Client: The target is an SCP domain-containing protein from Mucorineae: MLKSIVSTFAVLFWVATQAQPLDKRAIPSNSDIQTILNVHNTFRARHSSPPLVWNATLANFANQWTLRCQFAHSGGPYGENLALRTANWNATVSAWYNEVSLYDYNNPGFSSSTGHFTQVVWKDTTQVGCAVTSCPNLNGNFYACEYSPRGNVIWGGTDPNRFFRTNVLPPRT

The starting nanobody, numbered sequentially along its chain, is: EVQLVESGGGLVQAGGSLRLSCVASGITVSNKPLAWYRQPPGNERDWVATITKYGTYYADSVKGRFTVSRDNAKNTLYLQMNSLEPEDTATYYCWDYDNKIWGQGTLVTVSS

Co-folded model of the target and the binder:
Amino acid sequence: MLKSIVSTFAVLFWVATQAQPLDKRAIPSNSDIQTILNVHNTFRARHSSPPLVWNATLANFANQWTLRCQFAHSGGPYGENLALRTANWNATVSAWYNEVSLYDYNNPGFSSSTGHFTQVVWKDTTQVGCAVTSCPNLNGNFYACEYSPRGNVIWGGTDPNRFFRTNVLPPRT
Amino acid sequence: EVQLVESGGGLVQAGGSLRLSCVASGITVSNKPLAWYRQPPGNERDWVATITKYGTYYADSVKGRFTVSRDNAKNTLYLQMNSLEPEDTATYYCWDYDNKIWGQGTLVTVSS
Repeated sequence: MLKSIVSTFAVLFWVATQAQPLDKRAIPSNSDIQTILNVHNTFRARHSSPPLVWNATLANFANQWTLRCQFAHSGGPYGENLALRTANWNATVSAWYNEVSLYDYNNPGFSSSTGHFTQVVWKDTTQVGCAVTSCPNLNGNFYACEYSPRGNVIWGGTDPNRFFRTNVLPPRT
Repeated sequence: EVQLVESGGGLVQAGGSLRLSCVASGITVSNKPLAWYRQPPGNERDWVATITKYGTYYADSVKGRFTVSRDNAKNTLYLQMNSLEPEDTATYYCWDYDNKIWGQGTLVTVSS
């Protein structure tokens, strides 16, 4: 008389879901970084401004800001350009630059209609970092770039626009 | 502490060549954004060239004549300057974008 006991062990494989590497990157891929820099630096060269270089601290700041999905300036210590619902980084940076058509070099200064352009070409700005977040509540992509040293500086003395004259030069022909 | 030390400046005839060196300590130059600037006598410091991990960039006045490069093994940034003109006379500085430090500079004098 032979009794076979077949125990079916359901071995519960605890698959530790590896914490996916936190994609902290609402920050751009290396390809997007190259696009952001190439488009900025093409426009900056037109205006006799040195190239921007990438800064990961600025990019992380932009990332943390866009992740909030609140379309407003951060109030942070950097220069800042924002965009909503543009198609890609080339389109985004180009839209900021295209305010150039409204800028009067004979009357330099800050204007809300030209402030993105003046930051893009600001001569003393040396570094940039950017991010984008898909924001369902904003029905689109929220783009931010952070710039250091910040542009659009208004001097508090008797010549408030002197920094615009030295930092926003006319295009080279 | 981070230090940048330029060398290789001197007197050269127009049409000549020089290679400037910037030796870094306290950082590695590999993949770092670094630049050369120059200050002509009595003038502001002007941008000359930038190297990043994504490429190199040059001011229009030096494009085709100057080449920025680095040697990671020697932790050194270079500026090869060819076809020198009297307008290239300046003190040349290297710049570290991330640490915001300058070297002490090296003087280049181009005589006609």

Consultant: All the structures and outcomes discussed here are computed predictions, and none is an experimental measurement.

Client: What happens with the nanobody mutations D98N and K100R?

Consultant: Predicted binding is improved, so this variant becomes the incumbent, the design to beat. In CDR3, N98 keeps the aspartate's hydrogen bond to target Q127. K100 only grazes Q127, whereas R100 hydrogen-bonds to target S148. Arginine's longer reach may explain the gain, though neither mutation is tested alone.

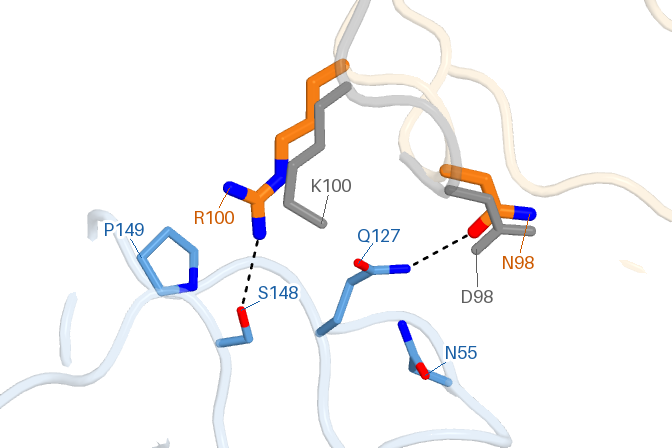
D98N and K100R near target Q127 and S148, with old side chains gray, new ones orange and target residues blue. Throughout, dashed lines are the polar contacts of just the one model drawn; only those that persist from model to model count as bonds in the text.

Client: What about Y57L with N98D?

Consultant: Predicted affinity falls sharply, and no reliable pose emerges. In the incumbent, Y57 of CDR2 rests against target N41 and P51. Since the starting design already accommodates D98, the likelier cause is that leucine cannot replace the broad tyrosine ring.

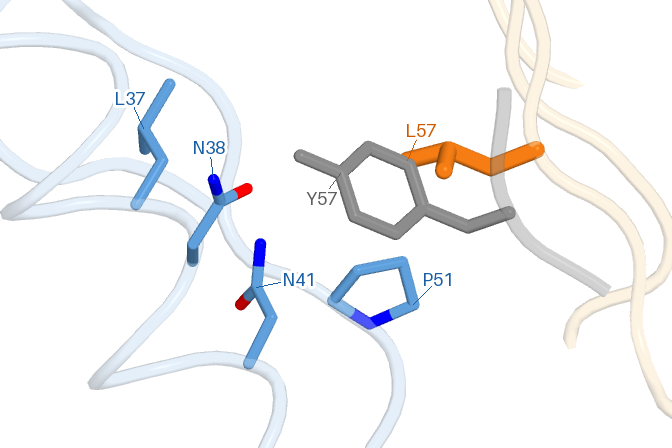
Y57L beside target N41 and P51.

Client: And Y97K with R100K?

Consultant: This variant is predicted to bind far worse, and its placement is uncertain. Y97 in CDR3 ordinarily packs against target V53 and T126, where a flexible, charged lysine is probably a poor substitute. The arginine that reaches target S148 is gone too.

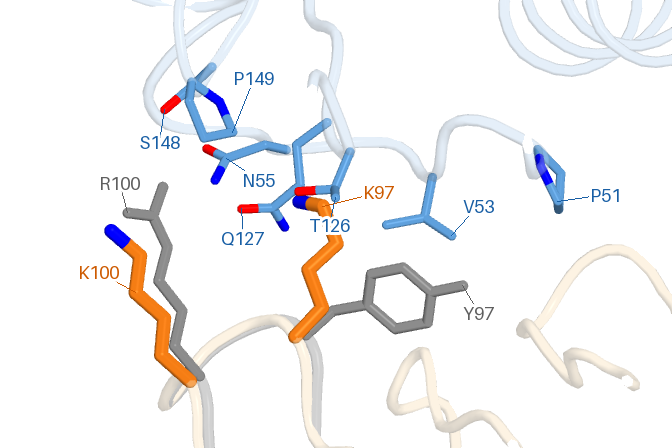
Y97K and R100K near target V53, T126 and S148.

Client: How do T50D and Y57S fare?

Consultant: Predicted binding is much weaker. In the incumbent, both CDR2 residues lie against target P51. The variant adopts a different pose, with both new residues touching target W155, D50 forming a salt bridge to target R162, and S57 hydrogen-bonding to that arginine. These polar contacts apparently cannot make up for the original interface.

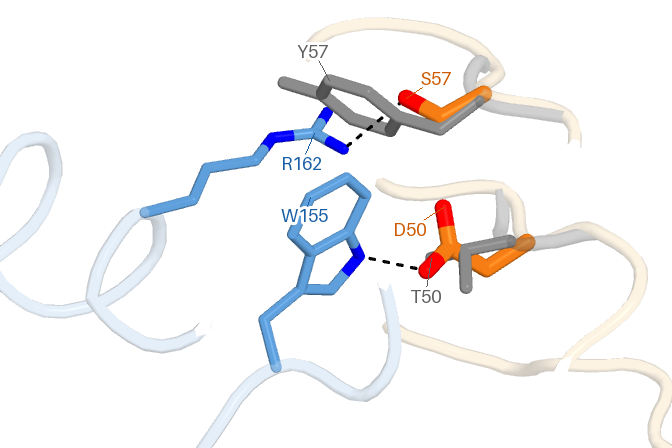
T50D and Y57S with target W155 and R162.

Client: What do Y54R and R100I do?

Consultant: They are predicted to be strongly deleterious, leaving no dependable pose. Y54 in CDR2 normally covers I33, Q34 and L37 on a target helix, a largely nonpolar patch that may suit arginine badly. Isoleucine also has no side-chain donor for the bond to target S148.

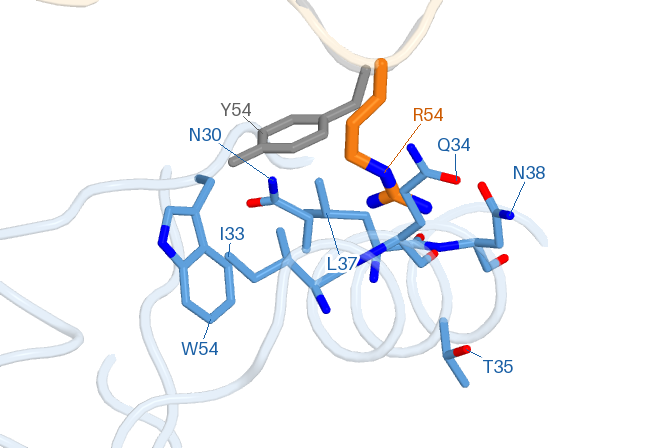
Y54R beside target I33, Q34 and L37.

Client: How about T52Q with N99R?

Consultant: Predicted affinity rises, and this becomes the incumbent. In CDR2, T52 simply packs against target V53; Q52 keeps that contact and adds hydrogen bonds to the backbone of target L52 and W54. Glutamine's longer, amide-tipped side chain suits an exposed backbone edge. Position 99 in CDR3 has no lasting target contact before or after, so Q52 is the more plausible contributor.

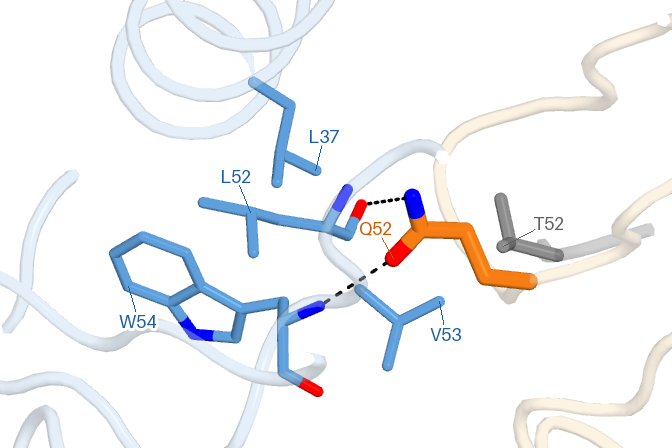
T52Q with target L52, V53 and W54.

Client: What comes of Q52F and Y57M?

Consultant: Predicted binding is greatly reduced, with no trustworthy pose. Phenylalanine cannot make glutamine's hydrogen bonds to the target backbone, and methionine lacks the flat ring that lies on target N41 and P51. Either loss could be responsible.

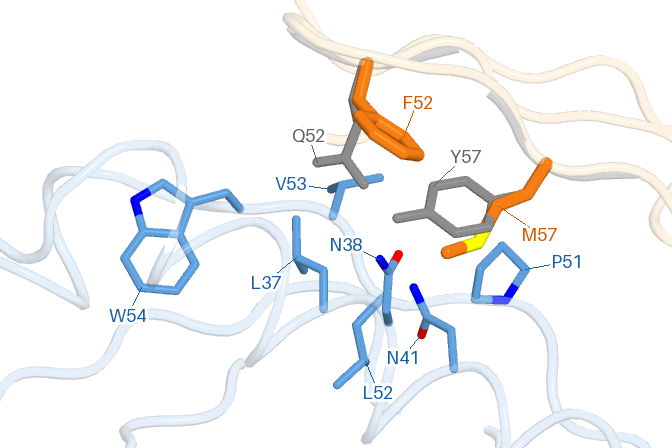
Q52F and Y57M near target N41, P51, L52 and W54.

Client: Suppose Y57S is paired with Y97I?

Consultant: The pair is predicted to bind much worse, and the complex is poorly defined. The incumbent's Y97 contacts target V53, T126 and Q127, also hydrogen-bonding to Q127 through its own backbone. Shrinking both it and Y57 probably removes too much packing surface.

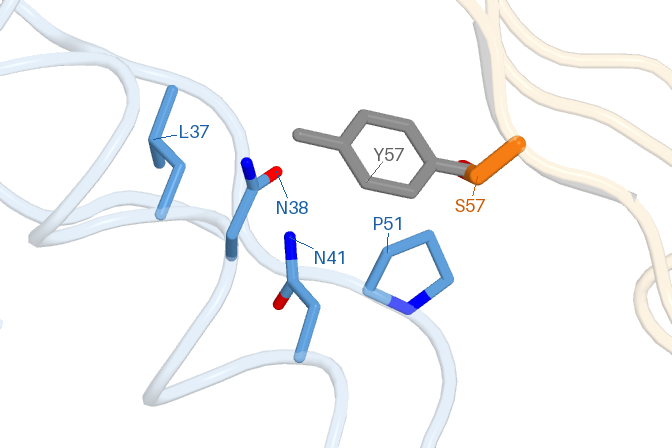
Y57S near target N41 and P51.

Client: What about K32R and N98E?

Consultant: Predicted binding is stronger, and both mutations pass into the new incumbent. Position 32 in CDR1 makes no stable target contact with either side chain. N98 by now only brushes target N55 and Q127, and E98 only brushes Q127. The contacts do not explain this gain.

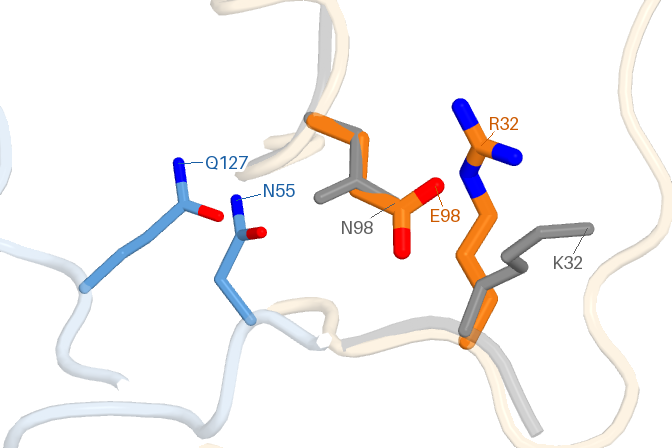
K32R and N98E, shown with target N55 and Q127.

Client: And Q52S with E98Q?

Consultant: Predicted affinity falls, so the incumbent stays. Serine loses the hydrogen bonds to the backbone of target L52 and W54 and scarcely reaches V53, while Q98 has no persistent contact. Elsewhere, nanobody Y54 trades packing on target Q34 for a backbone hydrogen bond to it, and Y57 gains a hydrogen bond to target N41. These apparently do not offset the losses, which suggests that length matters at position 52.

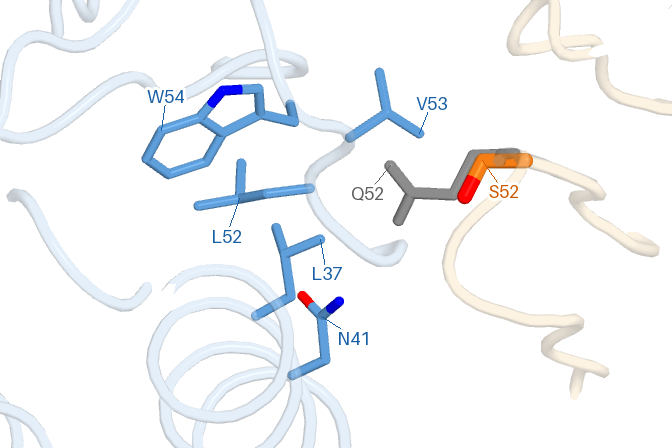
Q52S with target L52, V53 and W54.

Client: How do Y54P and E98L turn out?

Consultant: Predicted binding is far weaker, without a credible pose. The incumbent's Y54 packs against target I33, Q34, L37 and W54. Proline cannot span that patch and may distort CDR2, which seems more serious than losing E98's marginal contact with target Q127.

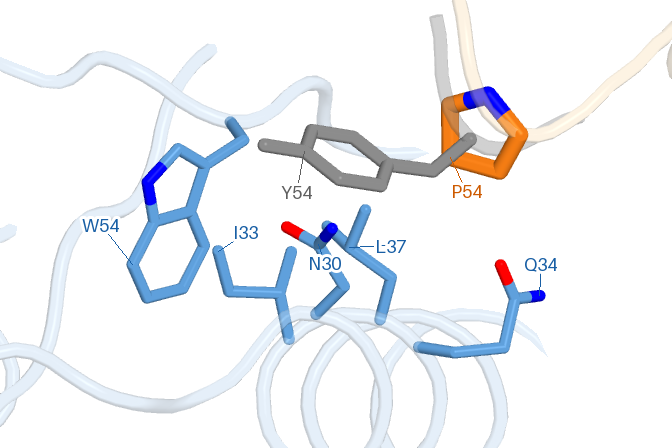
Y54P near target I33, Q34, L37 and W54.

Client: What if T50D comes with Y57I?

Consultant: That is predicted to be highly deleterious, and the nanobody finds no settled position. Both original residues pack on target P51. Aspartate would put a charge beside that nonpolar ring, and branched isoleucine probably covers it less well than tyrosine.

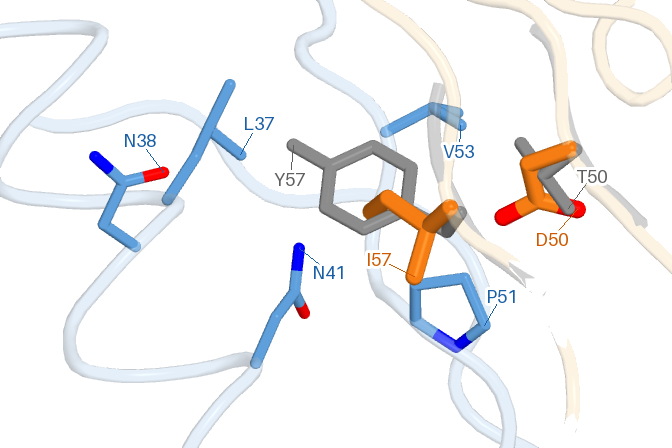
T50D and Y57I around target N41 and P51.

Client: What is the effect of Y54F with R100K?

Consultant: Predicted affinity drops steeply. F54 keeps all the tyrosine's packing partners and adds target N30. K100, however, hardly reaches target S148, losing the arginine's hydrogen bond there and its packing on target P149. The contacts point toward position 100, although a role for the missing tyrosine hydroxyl cannot be excluded.

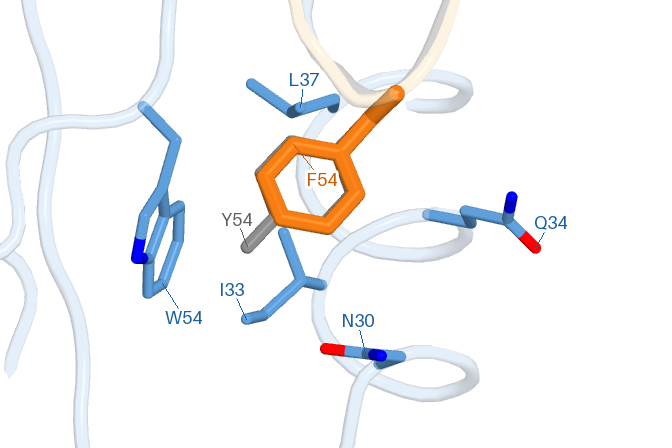
Y54F among target N30, I33, Q34, L37 and W54.

Client: And T50L with Y97L?

Consultant: This variant is predicted to bind far worse, with its pose unresolved. Leucine may crowd the spot where T50 meets target P51, yet offer too little surface where Y97 meets target V53 and T126. Nonpolar character alone seems insufficient.

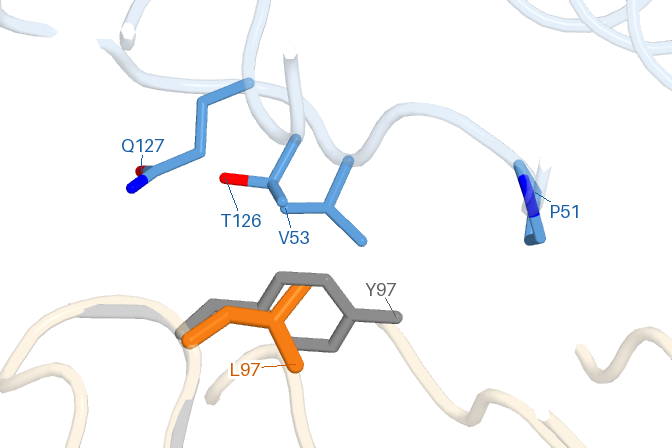
Y97L near target V53, T126 and Q127.

Client: How about P33T and Y97W?

Consultant: Predicted binding is sharply reduced, and no convincing pose appears. P33 in CDR1 and Y97 both normally pack on target V53. Threonine gives up proline's rigidity and tryptophan may be too bulky, so keeping an aromatic ring does not guarantee a fit.

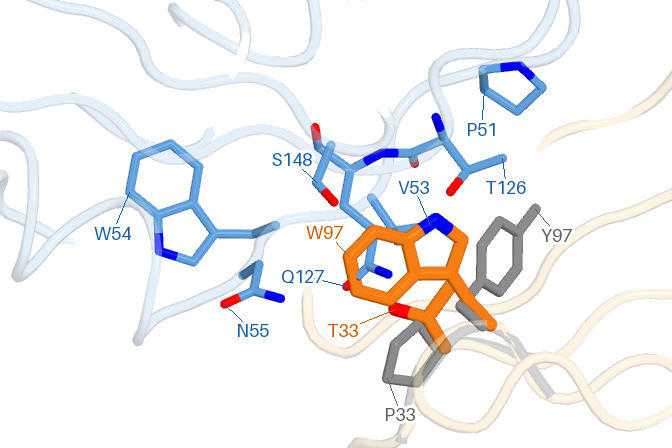
P33T and Y97W around target V53 and T126.

Client: What follows from Q52Y with R100L?

Consultant: Predicted binding is much weaker, and the arrangement is uncertain. Tyrosine probably cannot reproduce glutamine's bonding geometry against the backbone of target L52 and W54, while leucine's side chain cannot hydrogen-bond to target S148.

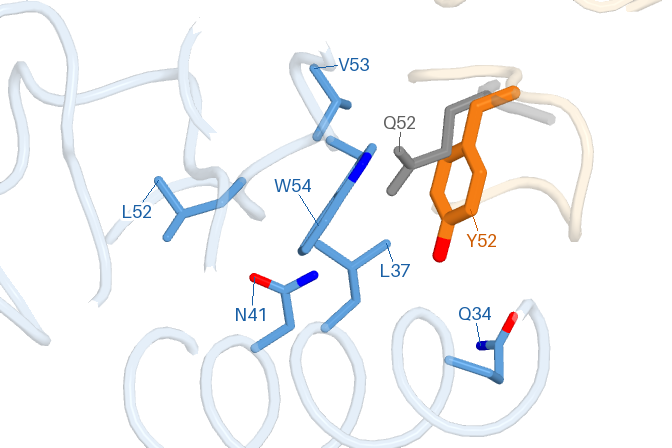
Q52Y beside target L52, V53 and W54.

Client: What about P33H with T50A?

Consultant: The combination is predicted to be strongly deleterious, with no reliable placement. Histidine is larger and more polar than the proline resting on target V53, and alanine offers target P51 less surface than threonine. Both may spoil a close fit.

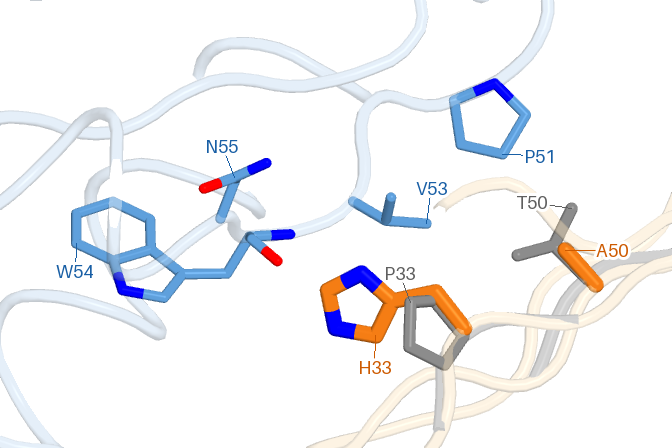
P33H and T50A near target P51 and V53.

Client: And Y54R with R100W?

Consultant: Predicted affinity falls a long way, and the pose is undetermined. Arginine again replaces the ring covering target I33 and L37. Tryptophan might pack on target P149, but is unlikely to reproduce R100's hydrogen bond to target S148.

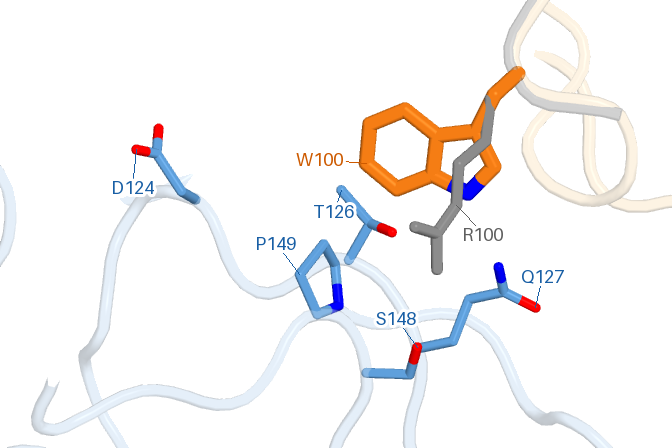
R100W near target S148 and P149.

Client: Which design comes out best overall?

Consultant: The incumbent carrying K32R, T52Q, D98E (by way of N98), N99R and K100R. It is predicted to bind far better than the starting design, with a confidently modelled interface: EVQLVESGGGLVQAGGSLRLSCVASGITVSNRPLAWYRQPPGNERDWVATIQKYGTYYADSVKGRFTVSRDNAKNTLYLQMNSLEPEDTATYYCWDYERRIWGQGTLVTVSS

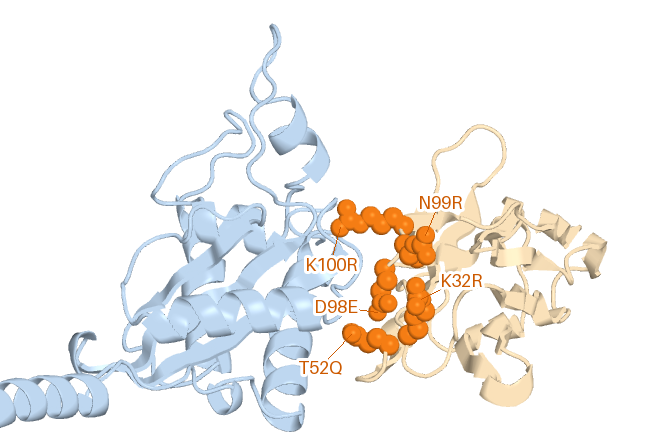
The final complex, with the target pale blue, the nanobody pale orange and side chains that differ from the start as orange spheres.

Client: What does this target want from a binder?

Consultant: The predictions favor close packing along the target loop from P50 to W54. Compact nanobody residues P33 and T50 meet target V53 and P51 respectively, and framework W47 covers target P50 and P51. Three nanobody tyrosines supply broad surfaces: Y54 on the helix bearing I33 and L37, Y57 on target N41 and P51, and Y97 on target V53 and T126.

They also favor polar side chains with reach: glutamine at nanobody position 52 for the target backbone, and arginine at 100 for target S148 and P149. Framework D60 supplies a salt bridge to target R172, though neither it nor W47 is varied. Nanobody R32, E98 and R99 accompany predicted gains but make little or no contact.

The predictions argue against shrinking or charging the tyrosines, resizing P33 or T50, putting a short or aromatic residue at 52, or replacing R100, even with lysine. Because every variant changes two residues, these preferences for single positions remain inferences.